# Reading an antibody interface on the small subunit of exodeoxyribonuclease 7

The target was the exodeoxyribonuclease 7 small subunit from Eubacteriales: MKKEMTFEAAGTELDAILAELSDSETPLDRSLVLYARAAELIAFCNETLQKAQITIDEIDAKNAGKQE

The starting binder was an antibody Fv, with one heavy and one light variable domain: VH: EVQLVESGAEVKKPGASVKVSCKASGYSSLKHLLHWVRQAPGQRLEWMGWIIPDAGLLKYSQKFQDRVTITRDTSASTAYMELSSLRSEDTAIYYCARPPSRNKKSKKKTSIRALEYWGQGTLVTVSS VL: QSALTQPASVSGSPGQSITISCTGTSSDVKSYKGFSWFQQHPGKAPKLMLYDVSKRPSGVSSRFSGSKSGNTASLTISGLQAEDEADYYCSSYLRFAIIVFGGGTKLTVL

Predicted complex (target, then binder):
Amino acid sequence: MKKEMTFEAAGTELDAILAELSDSETPLDRSLVLYARAAELIAFCNETLQKAQITIDEIDAKNAGKQE
Amino acid sequence: EVQLVESGAEVKKPGASVKVSCKASGYSSLKHLLHWVRQAPGQRLEWMGWIIPDAGLLKYSQKFQDRVTITRDTSASTAYMELSSLRSEDTAIYYCARPPSRNKKSKKKTSIRALEYWGQGTLVTVSS
Amino acid sequence: QSALTQPASVSGSPGQSITISCTGTSSDVKSYKGFSWFQQHPGKAPKLMLYDVSKRPSGVSSRFSGSKSGNTASLTISGLQAEDEADYYCSSYLRFAIIVFGGGTKLTVL
């Protein structure tokens, strides 16, 4: 059973991928696997930040409505 | 030895766009992380985003994500940064920068945090 | 969010040692993935002096040393020389290879 991805875990995994990709001797087939995984982690980061911003905006909107 | 050569200075009017190029020479591999960083006169360095040119993988600064586009031409070993809807406060020197490549056979830990190679910088002036 | 704070200026006399501080404002110490220091002379690109807190790139004098305590990184320049007069920027990596920079410190050699 896979553990749910957290923002912190995704960042740590991406940092490791970037370090491995910086090695000039990383084989092409390995690099392609790492690119695909990095794309998933970047998408997860962007989605997580977007969801957090939407939640903040909804709270702000409710607070503004109460002040009327 | 890695050398990063940027395009020449540009003068733009507000509302225009600018596209700065960064060509890696020598043994350039486009697998490696390449950052774009700018510096307004008398101001701090400011990170704009990074690209892994081989894959076109990107991460933008939240501040710039609506106006910046980072691209590459792998056949020319060149990356590009385009900034749209220019304002006077976008007057700055724009740098590309990257860490060194590391050999997997090295026992030393590779550090993507050693931002050792810098382009000469591209001055973009935005004035009416 | 995460920021790095440096003193605006510092000064010293030739032959002295000086230290420039760089303090992260985030309460999550783990968010900072190492500290780097850059030297910048007028009209030049930044030059990497230290990375990962204390490691020197090839060609950087051992007069430049670094340390960290908590969220505060320090650059120490011993045997101060006239050519050390420059702006000094700290930086750190956050998650996803995001880079933050300090506001810079002008070092004056009197």

The site was mostly helical. One stretch ran from Phe7 to Ser22 of the target and led into a loop beginning at Asp23, while a second ran from Tyr35 to Leu49. Together they offered hydrophobic side chains such as Leu14, Leu18 and Ile42, bordered by the acidic Glu8 and Asp15. The heavy chain lay over Leu18, Ser22, Tyr35 and Ile42, and the light chain reached toward Phe7, Gly11 and Asp15.

All structures and binding effects described here were predicted by computation, and none was measured in a laboratory. Each mutant was built from the current lead, the best design up to that point, and compared with it. Antibody residues are labelled heavy or light and numbered sequentially along each chain, while residues with no chain label belong to the target.

## 1. Heavy arginine 102 to lysine and light alanine 97 to glycine

Predicted affinity for the target improved after heavy arginine 102 was changed to lysine and light alanine 97 to glycine. Heavy Arg102, in CDR-H3, had only grazed Ser22, Asp23 and Ser24, whereas the lysine packed against Asp23. In CDR-L3, light Ala97 had brushed Asp15 and Leu18, and the glycine formed a backbone hydrogen bond to Asp15.

Lysine keeps a positive charge beside the acidic target loop, and glycine allows backbone angles that alanine disfavors. Either could have helped, so the credit belonged to the pair. This mutant became the current lead.

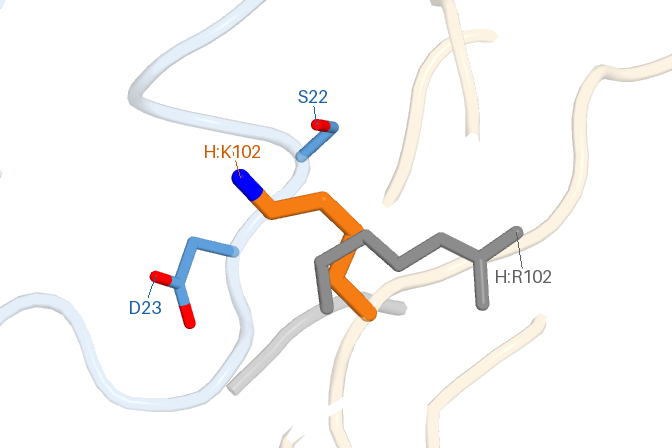
Heavy arginine 102 to lysine near Ser22 and Asp23, with the old side chain in gray, the new one in orange and target residues in blue. Dashes in these pictures mark polar contacts in a single prediction; the text goes by what most predictions agree on, which may be fewer bonds.

## 2. Heavy tryptophan 50 to lysine and heavy aspartate 54 to tyrosine

Once heavy tryptophan 50 became lysine and heavy aspartate 54 became tyrosine, the modelled interaction was severely undermined. Both positions lie in CDR-H2, where heavy Trp50 had packed on Leu18 and Ile42 and heavy Asp54 had lightly touched Tyr35. The mutant could not be placed reliably on the target, so its contacts were unknown.

Trading a broad aromatic ring for a charge beside hydrophobic residues was a plausible cause, although the bulky tyrosine may also have contributed. Neither substitution was kept.

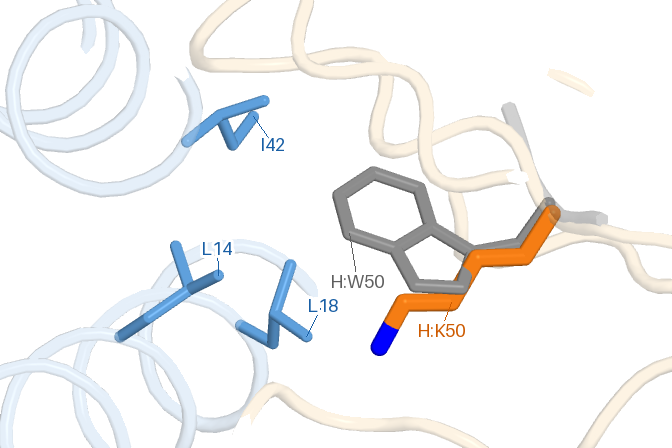
Heavy tryptophan 50 to lysine, overlaid on the earlier design's pose, with Leu14, Leu18 and Ile42.

## 3. Light phenylalanine 96 to methionine

For light phenylalanine 96 to methionine, predicted binding was much lower. This CDR-L3 ring had nestled against Phe7, Ala10, Gly11, Leu14 and Cys45, while its backbone hydrogen-bonded to Asp15. With methionine, no dependable binding arrangement emerged.

Methionine is also hydrophobic, which suggested that shape mattered here. A flat, rigid ring can lie close to a helix where small residues such as alanine and glycine leave room, and a flexible chain may fill that space poorly. The phenylalanine stayed.

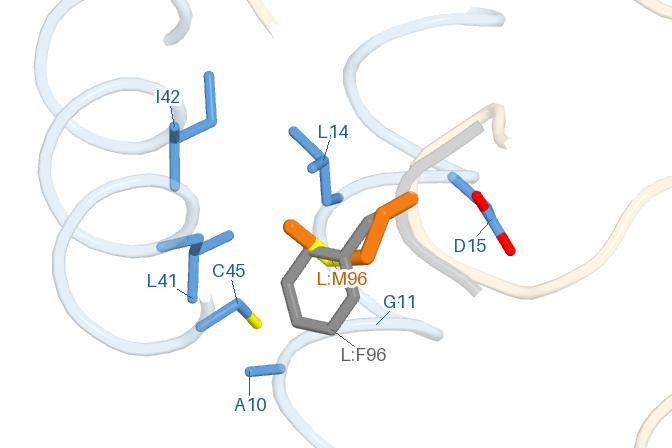
Light phenylalanine 96 to methionine among Ala10, Gly11, Leu14, Asp15, Leu41, Ile42 and Cys45.

## 4. Heavy leucine 57 to isoleucine

Taken on its own, heavy leucine 57 to isoleucine appeared binding-neutral in the prediction. The leucine, in CDR-H2, had rested on Tyr35, Ala39 and Ile42, whereas the isoleucine rested on Tyr35 and Ala38. Elsewhere, the backbone hydrogen bond from light Gly97 to Asp15 disappeared.

These side chains have the same size but branch at different carbons, and this hydrophobic surface seemed to accept either. The current lead was retained.

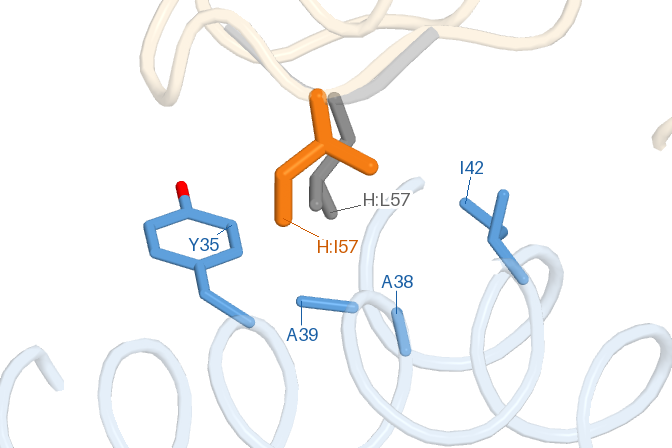
Heavy leucine 57 to isoleucine beside Tyr35, Ala38, Ala39 and Ile42.

## 5. Heavy alanine 55 to valine and heavy asparagine 103 to leucine

According to the structural model, changing heavy alanine 55 to valine and heavy asparagine 103 to leucine decreased binding. Heavy Ala55, in CDR-H2, had sat against Tyr35, while heavy Asn103, in CDR-H3, had made no consistent contact. The mutant's position on the target was too uncertain to interpret.

Valine may have crowded the tyrosine ring, or leucine may have altered the CDR-H3 loop. The two effects could not be separated, and both substitutions were dropped.

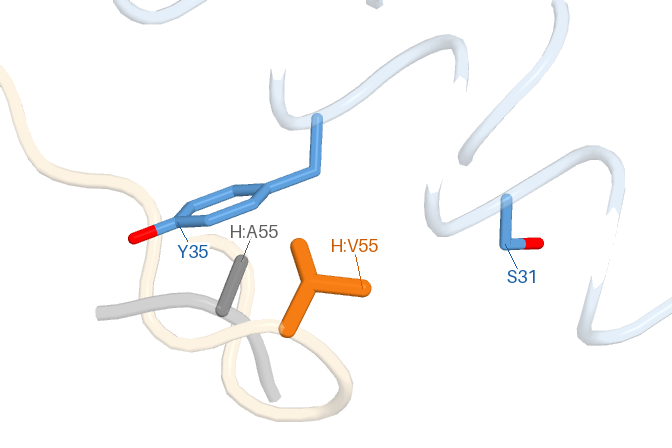
Heavy alanine 55 to valine near Ser31 and Tyr35.

## 6. Heavy leucine 33 to valine

Put simply, heavy leucine 33 to valine was predicted to leave the binder sticking about as tightly as before. In the current lead this CDR-H1 leucine only skimmed Leu18, and the shorter valine had no persistent target contact. Hydrogen bonds appeared from heavy Lys31 to the Thr26 backbone and from heavy Asp54 to Tyr35.

The leucine's marginal contact probably contributed little, or the new bonds offset its loss. The valine was not carried forward.

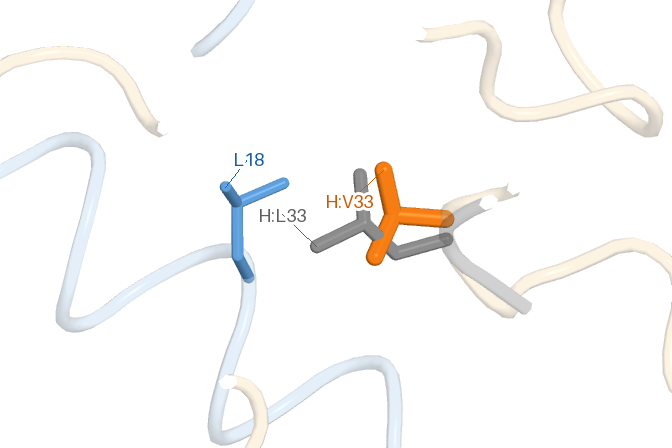
Heavy leucine 33 to valine near Leu18.

## 7. Heavy leucine 58 to isoleucine

Computed affinity was essentially unchanged after heavy leucine 58 to isoleucine. Both side chains made only glancing contact with Ile42. This CDR-H2 position seemed to lie at the fringe of the interface, where moving a methyl group would matter little. The current lead kept its leucine.

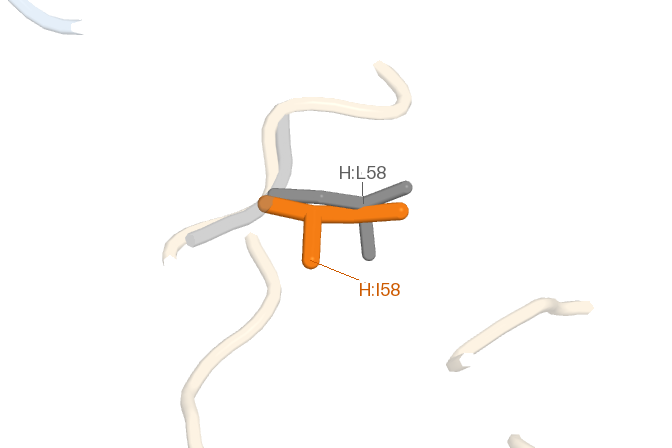
Heavy leucine 58 to isoleucine, with no target residue close enough to be drawn.

## 8. Heavy tryptophan 50 to leucine and heavy alanine 55 to threonine

Once heavy tryptophan 50 became leucine and heavy alanine 55 became threonine, the predicted interaction was greatly weakened. The tryptophan had covered Leu18 and Ile42, and the alanine had met Tyr35. No trustworthy arrangement of the new complex was found.

Leucine is hydrophobic but may be too small to span both target helices as tryptophan did. Threonine, like valine, adds a branch close to the backbone and might have crowded Tyr35. Either could account for the loss, and the pair was discarded.

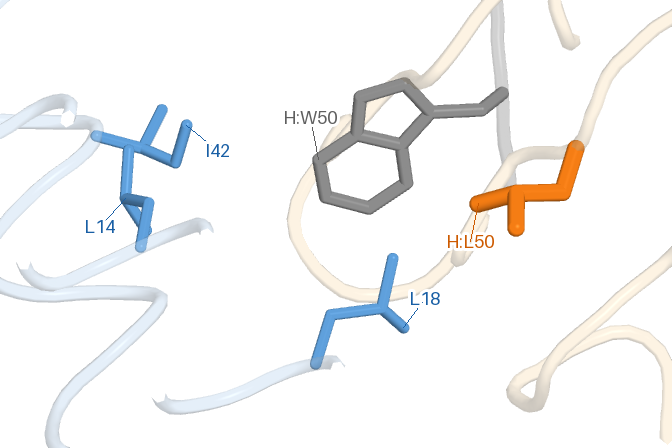
Heavy tryptophan 50 to leucine facing Leu14, Leu18 and Ile42.

## 9. Heavy serine 101 to valine

For heavy serine 101 to valine, predicted binding was higher. The serine, in CDR-H3, had scarcely reached Ser22, but the valine packed on Ser24. Its neighbor heavy Lys102 gained a backbone-to-backbone hydrogen bond with Ser24, while heavy Ile52 lost its packing on Leu18.

Valine favors an extended backbone, so it may have helped line up CDR-H3 with the target loop as well as adding contact surface. This mutant became the current lead.

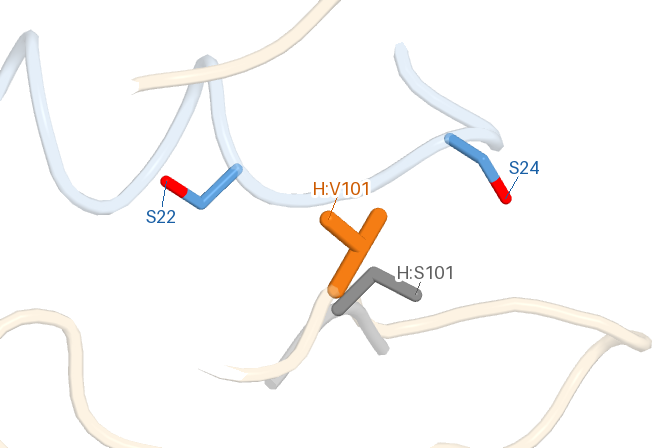
Heavy serine 101 to valine beside Ser22 and Ser24.

## 10. Heavy isoleucine 112 to leucine

Taken on its own, heavy isoleucine 112 to leucine appeared to disfavor binding in the model. Both residues packed on Leu18 and Ala19 from CDR-H3, so the contacts did not explain the difference. A subtle change in fit was possible, and the isoleucine was retained.

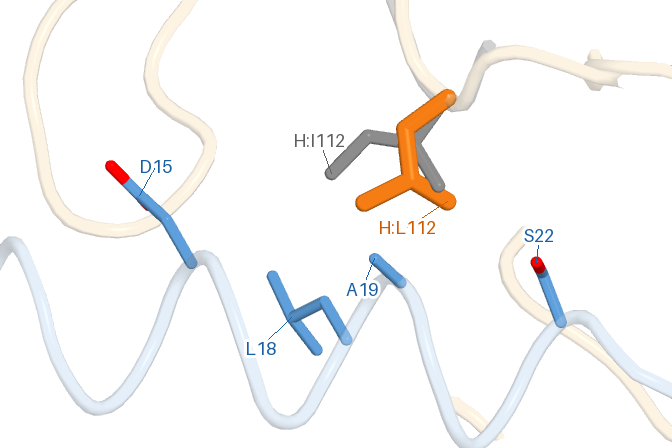
Heavy isoleucine 112 to leucine near Asp15, Leu18, Ala19 and Ser22.

## 11. Heavy leucine 57 to isoleucine, alongside heavy Val101

According to the structural model, heavy leucine 57 to isoleucine left binding largely unaffected in this background too. The leucine now lay against Tyr35, Ala38, Ala39 and Ile42, and the isoleucine kept only Tyr35.

A smaller footprint therefore did not necessarily mean weaker predicted binding. Comparable hydrophobic bulk against Tyr35 may have been enough. The current lead did not change.

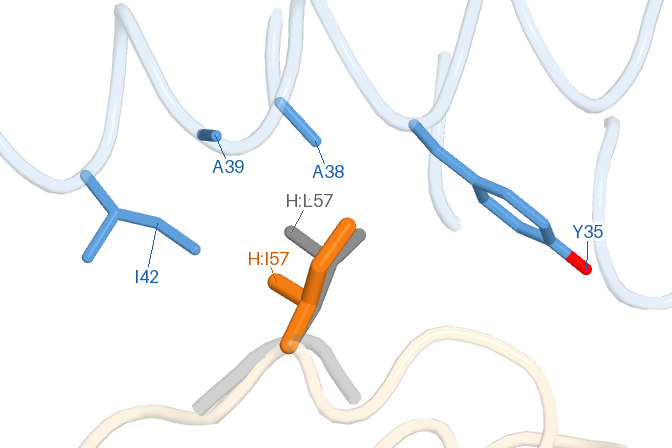
Heavy leucine 57 to isoleucine with Tyr35, Ala38, Ala39 and Ile42.

## 12. Heavy leucine 57 to alanine

Put simply, heavy leucine 57 to alanine was expected to make the binder stick far less tightly. Where leucine had covered the patch formed by Tyr35, Ala38, Ala39 and Ile42, the alanine mutant yielded no credible placement.

Read alongside the isoleucine mutants, this suggested that the position needed hydrophobic volume more than a particular branching pattern. A lone methyl group probably left a gap. The alanine was not adopted.

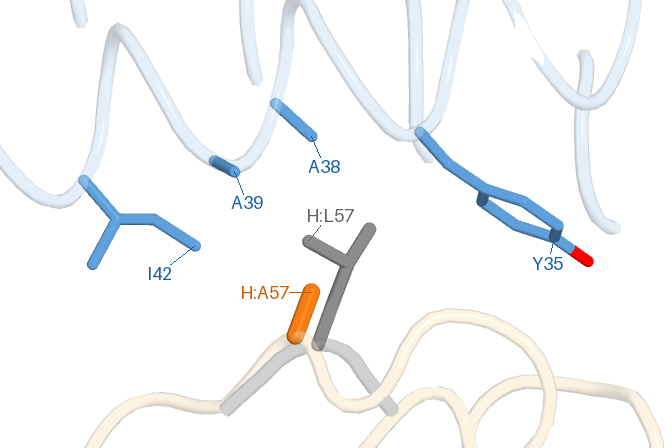
Heavy leucine 57 to alanine opposite Tyr35, Ala38, Ala39 and Ile42.

## 13. Heavy lysine 104 to histidine and light phenylalanine 96 to histidine

Predicted affinity was sharply reduced after heavy lysine 104 and light phenylalanine 96 were both changed to histidine. The lysine, in CDR-H3, had only brushed Ser24 and Glu25, whereas the phenylalanine had filled the space beside Phe7, Ala10, Gly11, Leu14 and Cys45. The mutant's contacts could not be established.

Histidine is flat, but it is smaller and more polar than phenylalanine and probably suited that nonpolar surface less well. Losing a positive charge near Glu25 could also have mattered. Neither substitution was carried forward.

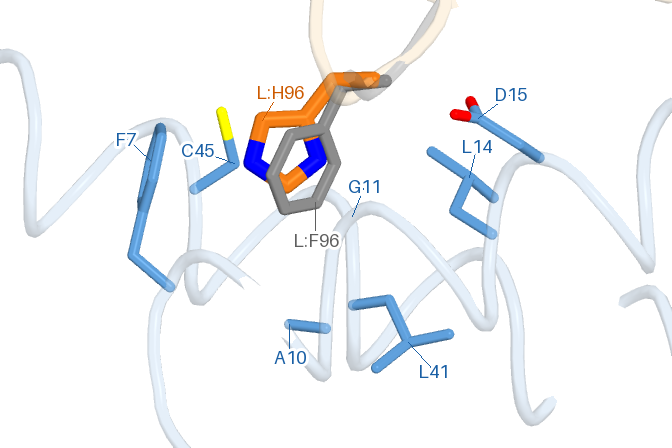
Light phenylalanine 96 to histidine, overlaid on the earlier design's pose, with Phe7, Ala10, Gly11, Leu14, Asp15, Leu41 and Cys45.

## 14. Heavy tryptophan 50 to phenylalanine and light phenylalanine 96 to serine

Once heavy tryptophan 50 became phenylalanine and light phenylalanine 96 became serine, the computed interaction was badly undermined. The original rings had covered neighboring surfaces, the tryptophan on Leu18 and Ile42 and the phenylalanine around Gly11 and Leu14. Without them, the binding geometry could not be resolved.

Serine offers almost no hydrophobic surface, and even methionine had fared poorly at light position 96. This mutant therefore could not show whether phenylalanine would serve at heavy position 50. Both original residues stayed.

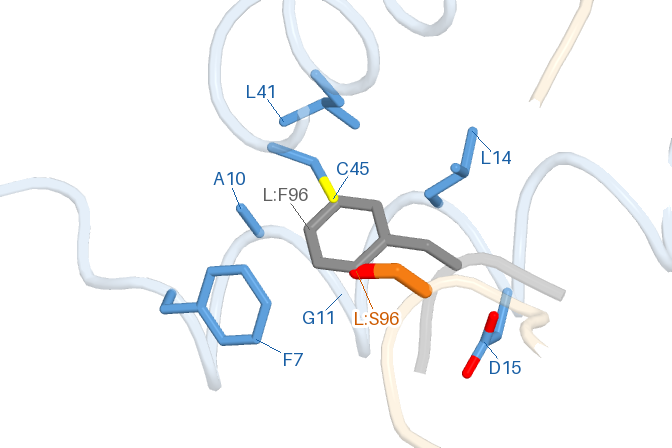
Light phenylalanine 96 to serine, overlaid on the earlier design's pose, with Phe7, Ala10, Gly11, Leu14, Asp15, Leu41 and Cys45.

## 15. Light arginine 95 to histidine

For light arginine 95 to histidine, modelled binding was higher. The CDR-L3 arginine had packed on Glu8 and Gly11 and hydrogen-bonded to the Glu8 backbone. Histidine extended the packing to Thr12 and showed hydrogen bonds to Glu8, Asp15 and the backbone of Gly11 and Thr12. Light Tyr93 also gained packing and a hydrogen bond with Asp15, while light Gly97 lost its bond to that residue.

A compact ring able to donate and accept hydrogen bonds seemed to fit this polar helix face better than a long charged chain. This mutant became the current lead.

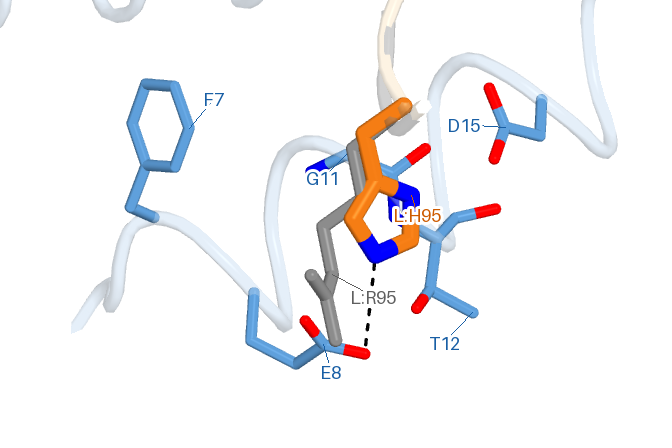
Light arginine 95 to histidine near Phe7, Glu8, Gly11, Thr12 and Asp15.

## 16. Heavy alanine 55 to phenylalanine

Taken on its own, heavy alanine 55 to phenylalanine appeared to work against binding in the prediction. Alanine had touched only Tyr35, while the ring also reached Ser31 and Leu32, and heavy Ile52 gained packing on Leu21. However, hydrogen bonds were lost between heavy Asp54 and Tyr35, the heavy Lys104 backbone and Glu25, and light Tyr93 and Asp15.

The extra bulk may have shifted the binder enough to disturb distant contacts. That reading fitted the valine and threonine mutants, although both had carried a second substitution. The alanine was kept.

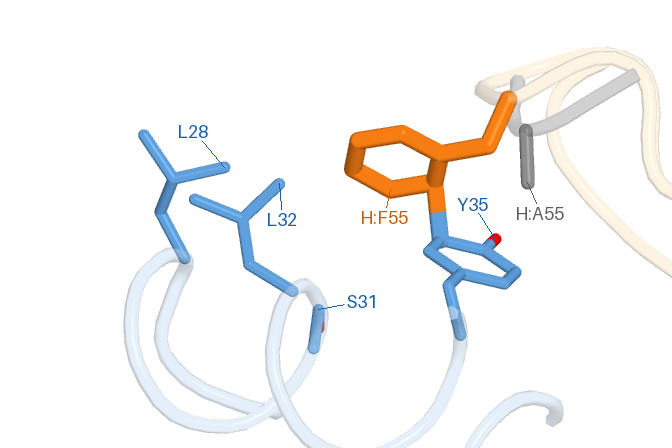
Heavy alanine 55 to phenylalanine among Leu28, Ser31, Leu32 and Tyr35.

## 17. Heavy isoleucine 112 to phenylalanine

According to the structural model, heavy isoleucine 112 to phenylalanine left binding about the same. The ring preserved the packing on Leu18 and Ala19 and added Asp15, which also formed a salt bridge with heavy Arg113. In exchange, light Tyr93 lost its packing and hydrogen bond with Asp15, and heavy Asp54 lost its bond to Tyr35.

The gains and losses seemed to cancel. Since leucine had fared worse here, side-chain size offered no simple rule. The current lead was retained.

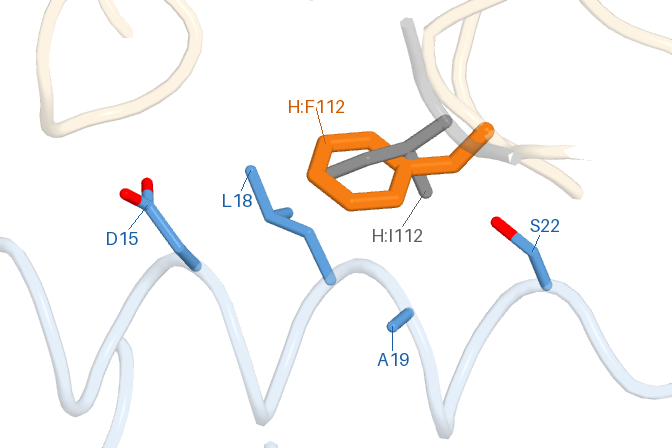
Heavy isoleucine 112 to phenylalanine near Asp15, Leu18, Ala19 and Ser22.

## The final design and what the target favored

The best design overall was mutant 15: VH: EVQLVESGAEVKKPGASVKVSCKASGYSSLKHLLHWVRQAPGQRLEWMGWIIPDAGLLKYSQKFQDRVTITRDTSASTAYMELSSLRSEDTAIYYCARPPVKNKKSKKKTSIRALEYWGQGTLVTVSS VL: QSALTQPASVSGSPGQSITISCTGTSSDVKSYKGFSWFQQHPGKAPKLMLYDVSKRPSGVSSRFSGSKSGNTASLTISGLQAEDEADYYCSSYLHFGIIVFGGGTKLTVL

It carried heavy serine 101 to valine, heavy arginine 102 to lysine, light arginine 95 to histidine and light alanine 97 to glycine. Its predicted binding was far better than that of the starting antibody, although confidence in the modelled interface was only moderate.

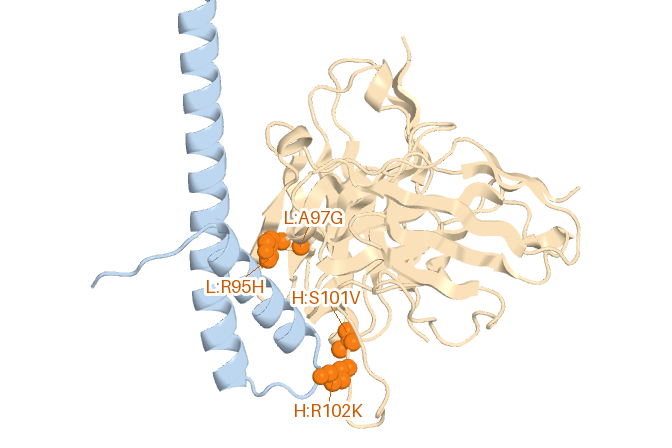
The whole final complex, with the target in pale blue, the binder in pale orange and side chains that differ from the start as orange spheres.

The predictions favored a hydrophobic center, with a flat nonpolar ring at light position 96 over Gly11 and Leu14, and leucine or isoleucine at heavy position 57 against Tyr35. Heavy Trp50 on Leu18 and Ile42 also looked worth preserving, though it was never changed alone. Heavy position 112 accepted isoleucine or phenylalanine over Leu18 and Ala19.

Around that center, the predictions favored histidine at light position 95, between Glu8 and Asp15, and valine at heavy position 101, where CDR-H3 paired its backbone with the target loop. Heavy Lys102 and light Gly97 were supported only as a pair. They argued against replacing light Phe96 with a flexible or polar residue, shrinking heavy Leu57, enlarging heavy Ala55 or putting leucine at heavy position 112.